# Fitting an antibody to a charged, partly hydrophobic surface of excisionase

Long, charged side chains make a difficult binding surface. They are flexible and well solvated, so a partner must repay both the water it displaces and the motion it restricts. The site considered here, on an excisionase from Leptotrichiaceae, mixes such residues with hydrophobic ones across helix, strand and loop. The binder is an antibody Fv, with VH and VL each numbered sequentially along the chain.

Target sequence: MKITLTVKEAAEFTKLGEQQIRVGLQRKILPFGIAIGKPSKTRKDFIVYRYHIPIKKVEDYMGIKYDDYLKNIV

Starting Fv: VH: QVQLQESGPGLVKPSETLSLTCTVSGFSISGYDWSWIRQPPGKGLEWIGYISYDGSTYFHSPLKSRVTISVDTSKNQFSLKLSSVTAADTAVYYCAKISFRVGDSDEVPIQKAYWGQGTLVTVSS VL: DIQMTQSPSSLSASVGDRVTITCRASENIYDDLAWYQQKQGKAPKLLLYAADSLEDGVPSRFSGSGSGTDYTLTISSLQPEDFATYFCQHYFNKPPTFGQGTKLEIK

Structure prediction before any mutation:
């Protein structure tokens, strides 16, 4: 059972850009997920992020079900 | 204490190659992104390009065909070459440590910036 | 490319004045915005990043605000050393671009 989306899947569903989603989650502007950061081991002065994007939160944001969206992809 | 210093010829003839070196002191060049920026006299700042910690490069599109940026880690330096120069390339050239997002990277800069003092390069016959 | 437009192009003010400078991006940059100060004959100095985060060693009279496409630099009480040119720059995507600058002059 799929319960989360990748950044790419969320971008396709919401019609937002992938970078807009990454930055929006990092800055806590977008409500449908979180960005989890830790210091980069290889790039000094950088944070490496992973993302957790629950399908239910994206559905609440969009006002439609993800399964219904998938049925309507043209 | 981190310092960046530009060096190279202050005068370059039209059609020749502008060549500058930035020497970094106070810490190792490895693990960071390095930029070249220029400012024509009395005008604004133009980002030329950068070289990333992994050796990948990105250049401002109008300049891309003329620009090479390289790193020499043994000398703790990075360099700019701009070929086929004209009078329009006359500017103060800055090297800088500026970290910013590049592409779809999951790595995000904690913004810190260090700039060299700048060096004027004049393109004239 | 994302275009950065600053307003005003120049500004005259007196010591002690409150000054605001605006910067508009051609698309949403999600607070990936830096402000620089440049004095005559000197390299730009980073003042703020992430729209409102103050760089170490920058006086607290400098502040930033805004979101989306519209951003503001404020100097709450102008000091003699603040007369300079100010640039905004986005770093949301490549190429990173600068605003054209705002020259702040003594009245």
């Amino acid at each position: 059972m799929k319960i989360t989306l990748t950044v790419k899947e969320a971008a396709e569903f919401t019609k937002l850009g992938e970078q807009q989603i990454r930055v929006g989650l990092q800055r806590k502007i977008l409500p449908f997920g979180i960005a989890i950061g830790k210091p980069s081991k290889t790039r000094k002065d950088f944070i490496v992020y992973r993302y957790h994007i629950p399908i239910k939160k994206v559905e609440d944001y969009m006002g439609i079900k993800y399964d219904d969206y998938l049925k309507n992809i043209v | 204490q981190v310092q960046l210093q530009e060096s190279g010829p202050g005068l370059v003839k039209p059609s020749e190659t502008l060549s500058l070196t930035c020497t970094v002191s106070g810490f190792s060049i490895s693990g960071y992104d390095w930029s070249w920026i220029r400012q024509p006299p009395g005008k604004g700042l133009e980002w030329i390009g950068y070289i990333s910690y992994d050796g990948s490069t990105y250049f401002h599109s109008p300049l891309k065909s003329r620009v090479t940026i390289s790193v020499d880690t043994s000398k703790n330096q990075f360099s700019l070459k701009l070929s086929s120069v004209t009078a329009a390339d006359t500017a103060v050239y800055y090297c800088a440590k500026i970290s910013f997002r590049v592409g779809d990277s999951d790595e995000v800069p904690i913004q810190k910036a260090y700039w060299g003092q700048g060096t004027l390069v004049t393109v004239s016959s | 490319d994302i275009q950065m437009t600053q307003s005003p192009s120049s500004l005259s003010a007196s010591v002690g004045d409150r000054v605001t400078i605006t910067c508009r991006a051609s698309e949403n940059i999600y607070d990936d915005l830096a402000w620089y100060q440049q004095k005559q004959g000197k390299a730009p100095k980073l003042l703020l990043y992430a729209a409102d985060s103050l760089e170490d060693g920058v006086p607290s009279r400098f502040s930033g605000s805004g979101s989306g496409t519209d951003y503001t630099l404020t100097i709450s009480s102008l000091q003699p050393e603040d007369f300079a040119t100010y640039f905004c720059q986005h770093y949301f995507n490549k190429p990173p671009t600068f605003g054209q600058g705002t020259k702040l002059e003594i009245k």

Nothing here is measured: all structures and effects on binding are computed. Each step mutates the current lead, initially the starting Fv, which the model cannot place reliably on the target.

## Step 1: VH Y32->V/R101->W

The affinity of VH Y32->V/R101->W is estimated to be lower than that of the current lead. CDR-H1 loses an aromatic ring, while CDR-H3 trades a positive charge for one. Neither design has a dependable pose, so contacts cannot explain the decline, and the variant is dropped.

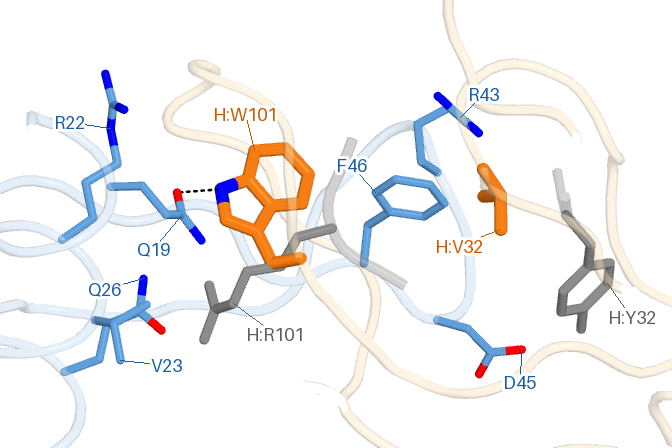
VH R101->W and Y32->V near target R22, R43, D45 and F46, with old side chains gray, new ones orange and target residues blue. These views use one predicted model apiece and draw its polar contacts as dashes; the text follows the consensus of the predictions, so the two can differ.

## Step 2: VL Y30->M/D31->E

Assessed for binding, VL Y30->M/D31->E is predicted to hold the target about as strongly as the current lead. In CDR-L1, a flexible thioether replaces a ring and an acid grows by one methylene. The binding mode remains unresolved, and neither mutation is kept.

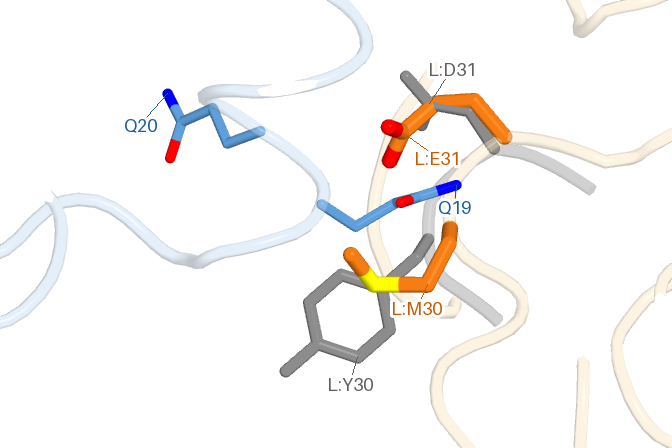
VL Y30->M and D31->E near target Q19 and Q20, with the old binder laid onto the new pose.

## Step 3: VH E107->K/V108->I

In the model, VH E107->K/V108->I seems inconsequential for binding. It reverses a charge in CDR-H3 and enlarges the neighboring branched side chain. With no reliable pose before or after, this says little about what either position tolerates in a formed interface. The lead stands.

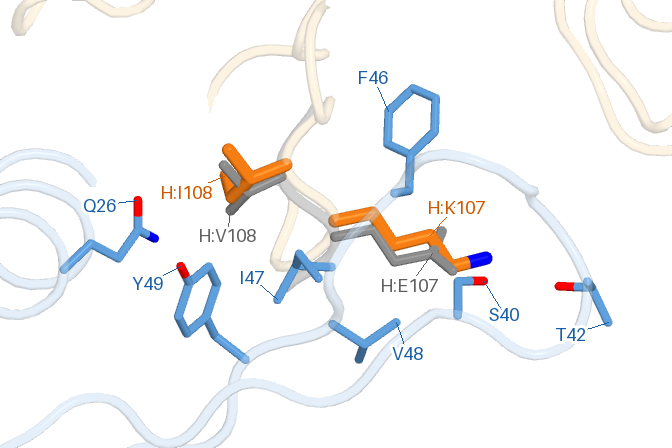
VH E107->K and V108->I near target F46, I47 and Y49.

## Step 4: VH Y32->K, VL F92->T

VH Y32->K with VL F92->T is expected to leave binding much as it is. Aromatic residues in CDR-H1 and CDR-L3 become polar, but the Fv still finds no definite placement. The pair is set aside.

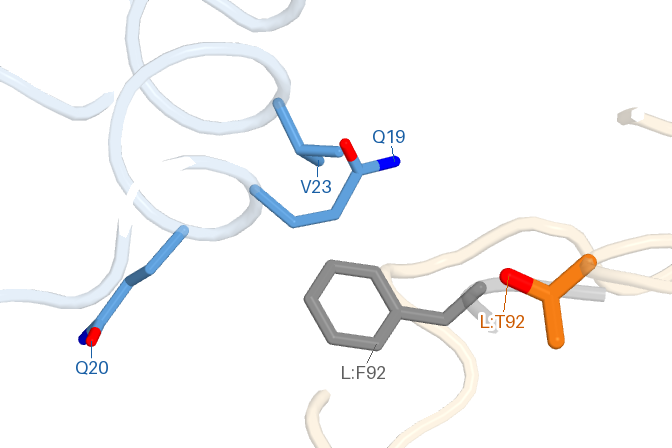
VL F92->T near target Q19, Q20 and V23.

## Step 5: VH V108->L, VL F92->D

For VH V108->L with VL F92->D, the estimated affinity is close to that of the current lead. Leucine moves a branch point away from the CDR-H3 backbone, and aspartate adds negative charge to CDR-L3. No trustworthy contacts emerge, and the lead is unchanged.

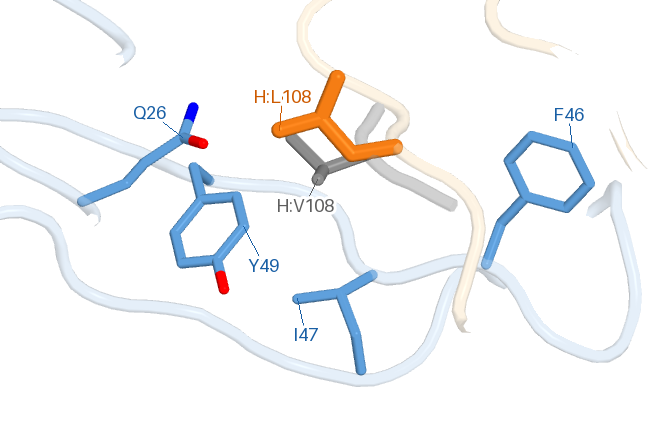
VH V108->L near target F46, I47 and Y49.

## Step 6: VH R101->N/D106->E

The VH R101->N/D106->E variant is predicted to bind less strongly than the current lead. CDR-H3 loses a positive charge, and one of its acids lengthens. The uncertain poses offer no structural explanation, and both mutations are discarded.

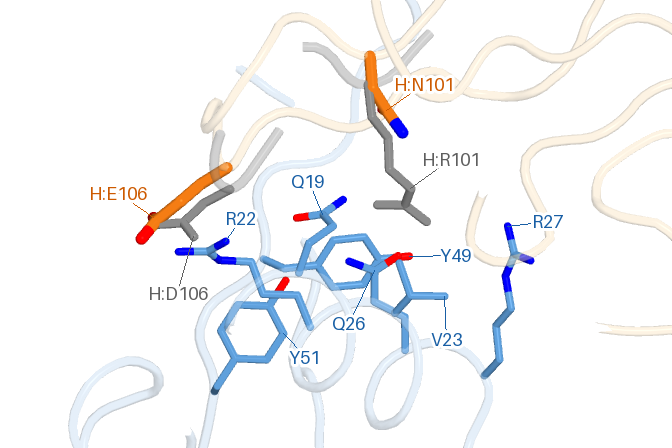
VH D106->E and R101->N near target R22, Y49 and Y51.

## Step 7: VH R101->F/I110->R

Placed in the current lead, VH R101->F/I110->R appears unfavorable to modelled binding. CDR-H3 keeps its net charge, with arginine now at a formerly hydrophobic position, and the pose stays uncertain. The pair is not kept. Every replacement of VH R101 has accompanied a decline, which suggests that the arginine is useful, although none isolates it.

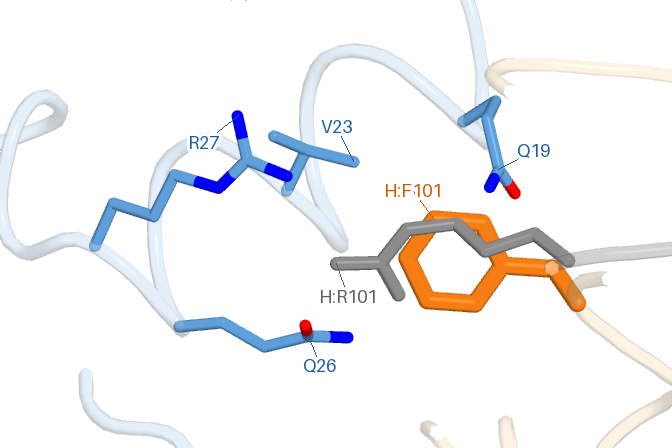
VH R101->F near target Q19, V23, Q26 and R27.

## Step 8: VH E107->T, VL Y30->W

VH E107->T with VL Y30->W is expected to improve binding. A well-defined complex now appears. In CDR-H3, T107 rests against target F46, while in CDR-L1, W30 lies on the helical residues Q19, Q20 and V23 of the target.

Threonine is cheaper to desolvate beside a phenyl ring than glutamate, and indole offers a broad face to a helix. Either could help settle the Fv. Mere removal of the acid seems insufficient, since the variant with lysine at VH 107 made no gain. The two mutations share the credit and enter the lead together.

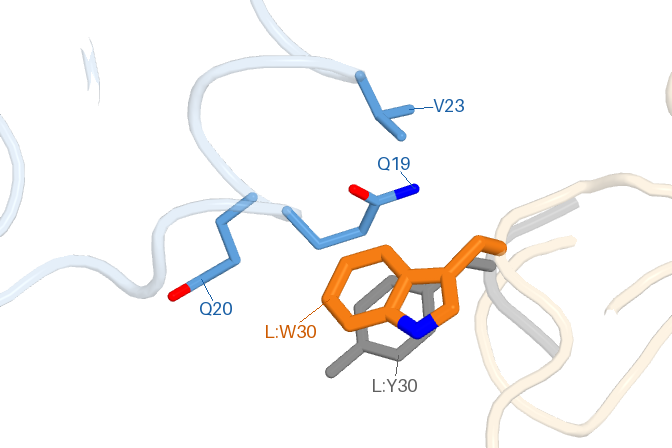
VL Y30->W against target Q19, Q20 and V23, with the old binder laid onto the new pose.

## Step 9: VH Y32->D/K97->F

The affinity of VH Y32->D/K97->F is estimated to be far lower than that of the current lead. In the lead, Y32 of CDR-H1 packs against target K44 and D45, and K97 of CDR-H3 forms a salt bridge with D45. The variant loses its defined pose and is rejected. Removing the countercharge of D45 while bringing another carboxylate near it is a plausible cause, as is the loss of the tyrosine ring.

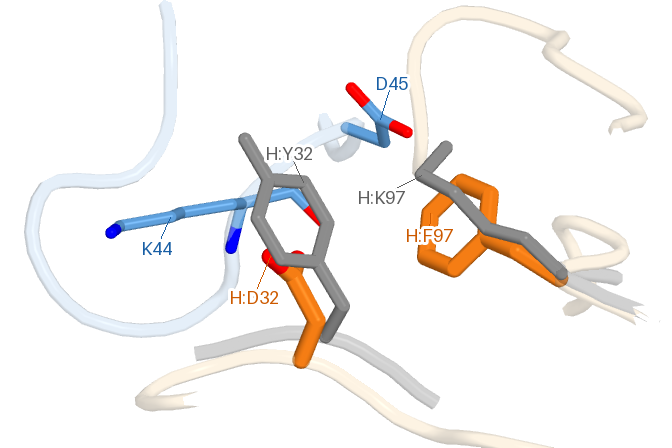
VH Y32->D and K97->F near target K44 and D45, with the variant laid onto the earlier design's pose.

## Step 10: VH S105->Y/P109->M

By prediction, VH S105->Y/P109->M binds far less strongly than the current lead. Within the lead's CDR-H3, S105 only grazes target R22, and P109 sits against target F46. After mutation, no reliable pose remains. Tyrosine may be too bulky, or the loop may need proline's backbone constraint. The lead keeps both original residues.

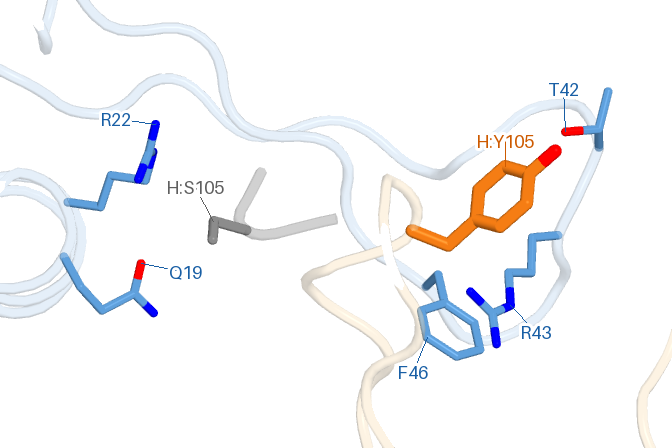
VH S105->Y near target Q19 and R22, with the variant laid onto the earlier design's pose.

## Step 11: VH V108->Y, VL W30->K

The model finds VH V108->Y with VL W30->K unfavorable to binding. In the lead, VH V108 hydrogen-bonds to target I47, backbone to backbone, and leans on target Y49, while VL W30 covers Q19, Q20 and V23. The variant cannot be placed with confidence and is dropped. Lysine probably makes a poor substitute for the flat indole, and tyrosine may crowd the strand pairing.

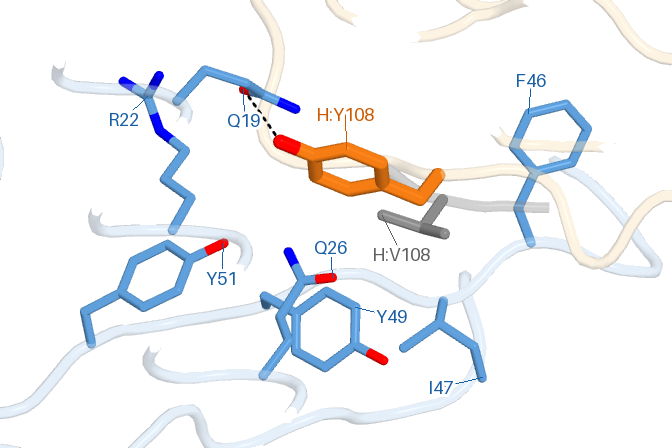
VH V108->Y near target F46, I47 and Y49.

## Step 12: VH F100->I/K112->R

VH F100->I/K112->R is expected to improve binding greatly. Both positions lie in CDR-H3. F100 only brushed target F46, whereas I100 makes a backbone hydrogen bond to target R43. K112 had no persistent partner, but R112 packs against target D45 and forms a salt bridge with it.

The planar guanidinium group suits a carboxylate and reaches slightly farther than lysine's amine. Isoleucine may act indirectly, through loop shape, since its new bond uses the backbone. Their contributions cannot be separated, and both are carried forward.

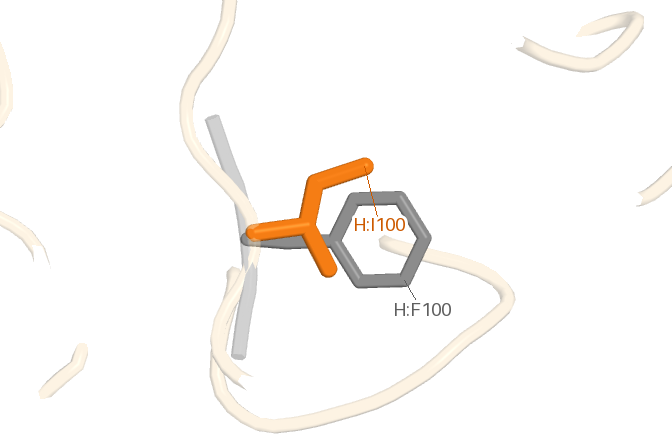
VH F100->I, with no target residue close enough to be drawn.

## Step 13: VH S105->A, VL D32->L

With VH S105->A and VL D32->L, the estimated affinity is higher than that of the current lead. VH S105 made only glancing contact with target Q19 and R22, while A105 packs against R22. The backbone hydrogen bond to target R43 also shifts from VH I100 to V102.

A methyl group may suit the aliphatic stem of arginine better than a hydroxyl does, and a preference for small residues would fit the earlier result with tyrosine. VL position 32, in CDR-L1, has no steady target contact in either form, so contacts do not explain any part it plays. Both mutations join the lead.

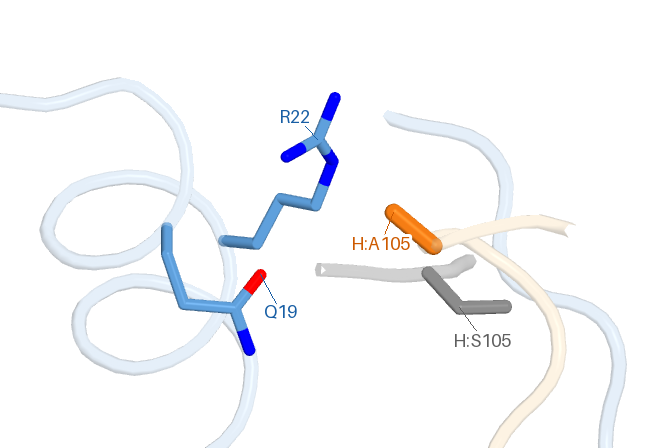
VH S105->A beside target Q19 and R22.

## Step 14: VH D106->T/V108->I

The VH D106->T/V108->I variant is predicted to bind far less strongly than the current lead. In the lead's CDR-H3, D106 forms a salt bridge with target R22 and pairs its backbone with that of Y49. V108 pairs with target I47 and packs against Y49. The variant has no dependable pose and is discarded.

Loss of the salt bridge is a likely cause. Isoleucine is not cleared, however, because its earlier neutral showing came in a design without a settled interface.

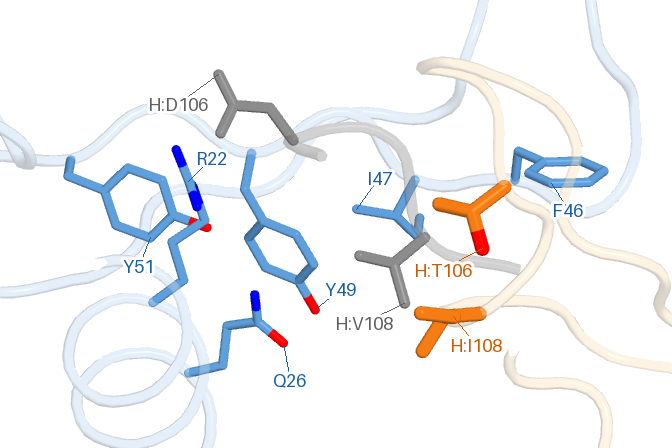
VH D106->T and V108->I near target R22, I47 and Y49, with the variant laid onto the earlier design's pose.

## Step 15: VH V102->F, VL F92->Q

In the current lead, VH V102->F with VL F92->Q seems inconsequential for predicted binding. F102 in CDR-H3 retains valine's backbone hydrogen bond to target R43 and adds packing against it, while VH Y53 gains contact with target T42. VL position 92 makes no lasting contact either way. Extra contact evidently need not bring a computed gain, and the pair is not adopted.

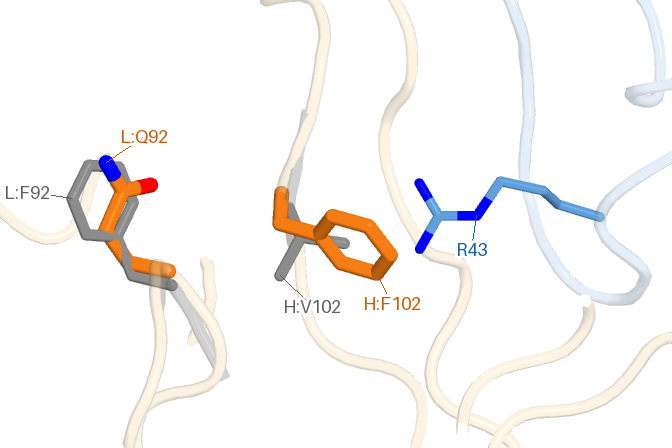
VH V102->F beside target R43.

## The resulting design

The best design is the lead from step 13, carrying VH F100->I/S105->A/E107->T/K112->R and VL Y30->W/D32->L. It has a confidently modelled interface and is predicted to bind far better than the starting Fv.

Final Fv: VH: QVQLQESGPGLVKPSETLSLTCTVSGFSISGYDWSWIRQPPGKGLEWIGYISYDGSTYFHSPLKSRVTISVDTSKNQFSLKLSSVTAADTAVYYCAKISIRVGDADTVPIQRAYWGQGTLVTVSS VL: DIQMTQSPSSLSASVGDRVTITCRASENIWDLLAWYQQKQGKAPKLLLYAADSLEDGVPSRFSGSGSGTDYTLTISSLQPEDFATYFCQHYFNKPPTFGQGTKLEIK

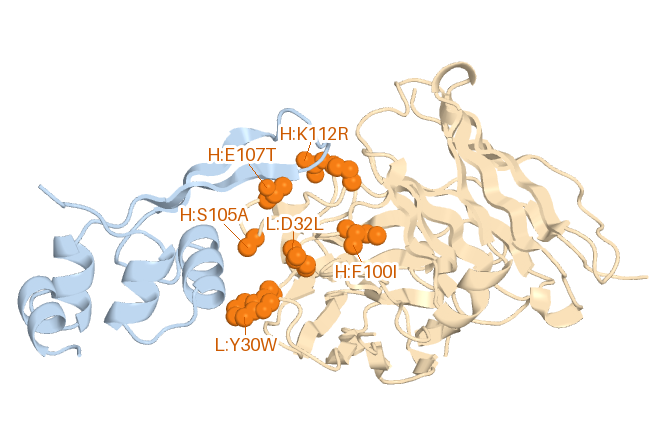
The whole final complex, with the target pale blue, the binder pale orange and side chains that differ from the start as orange spheres.

## What the target asks of a binder

The predictions favor a CDR-H3 that runs alongside the target's strand, with the backbones of VH D106, V108 and I110 bonded to target Y49, I47 and D45. Compact side chains line this stretch: VH S99, T107 and P109 against F46, V108 against Y49, and I110 against I47. Backbone bonds from VH G31 to K44 and from VH V102 to R43 hold the adjoining target loop, where VH Y32 and Y53 add aromatic packing.

Around this core, the model favors complementary charges. Target D45 takes the basic VH K97 and R112. Target R22 takes the acidic VH D106, with a small residue at VH 105, and target R27 takes VL D31 and D52. The helical patch of Q19, Q20 and V23 suits a broad aromatic residue at VL 30.

Because mutations came in pairs, the cautions are inferences. The predictions disfavor removing the countercharges of D45 or R22, placing an acid at VH 32, adding bulk at VH 105 or 108, putting lysine at VL 30, and replacing VH P109 or R101.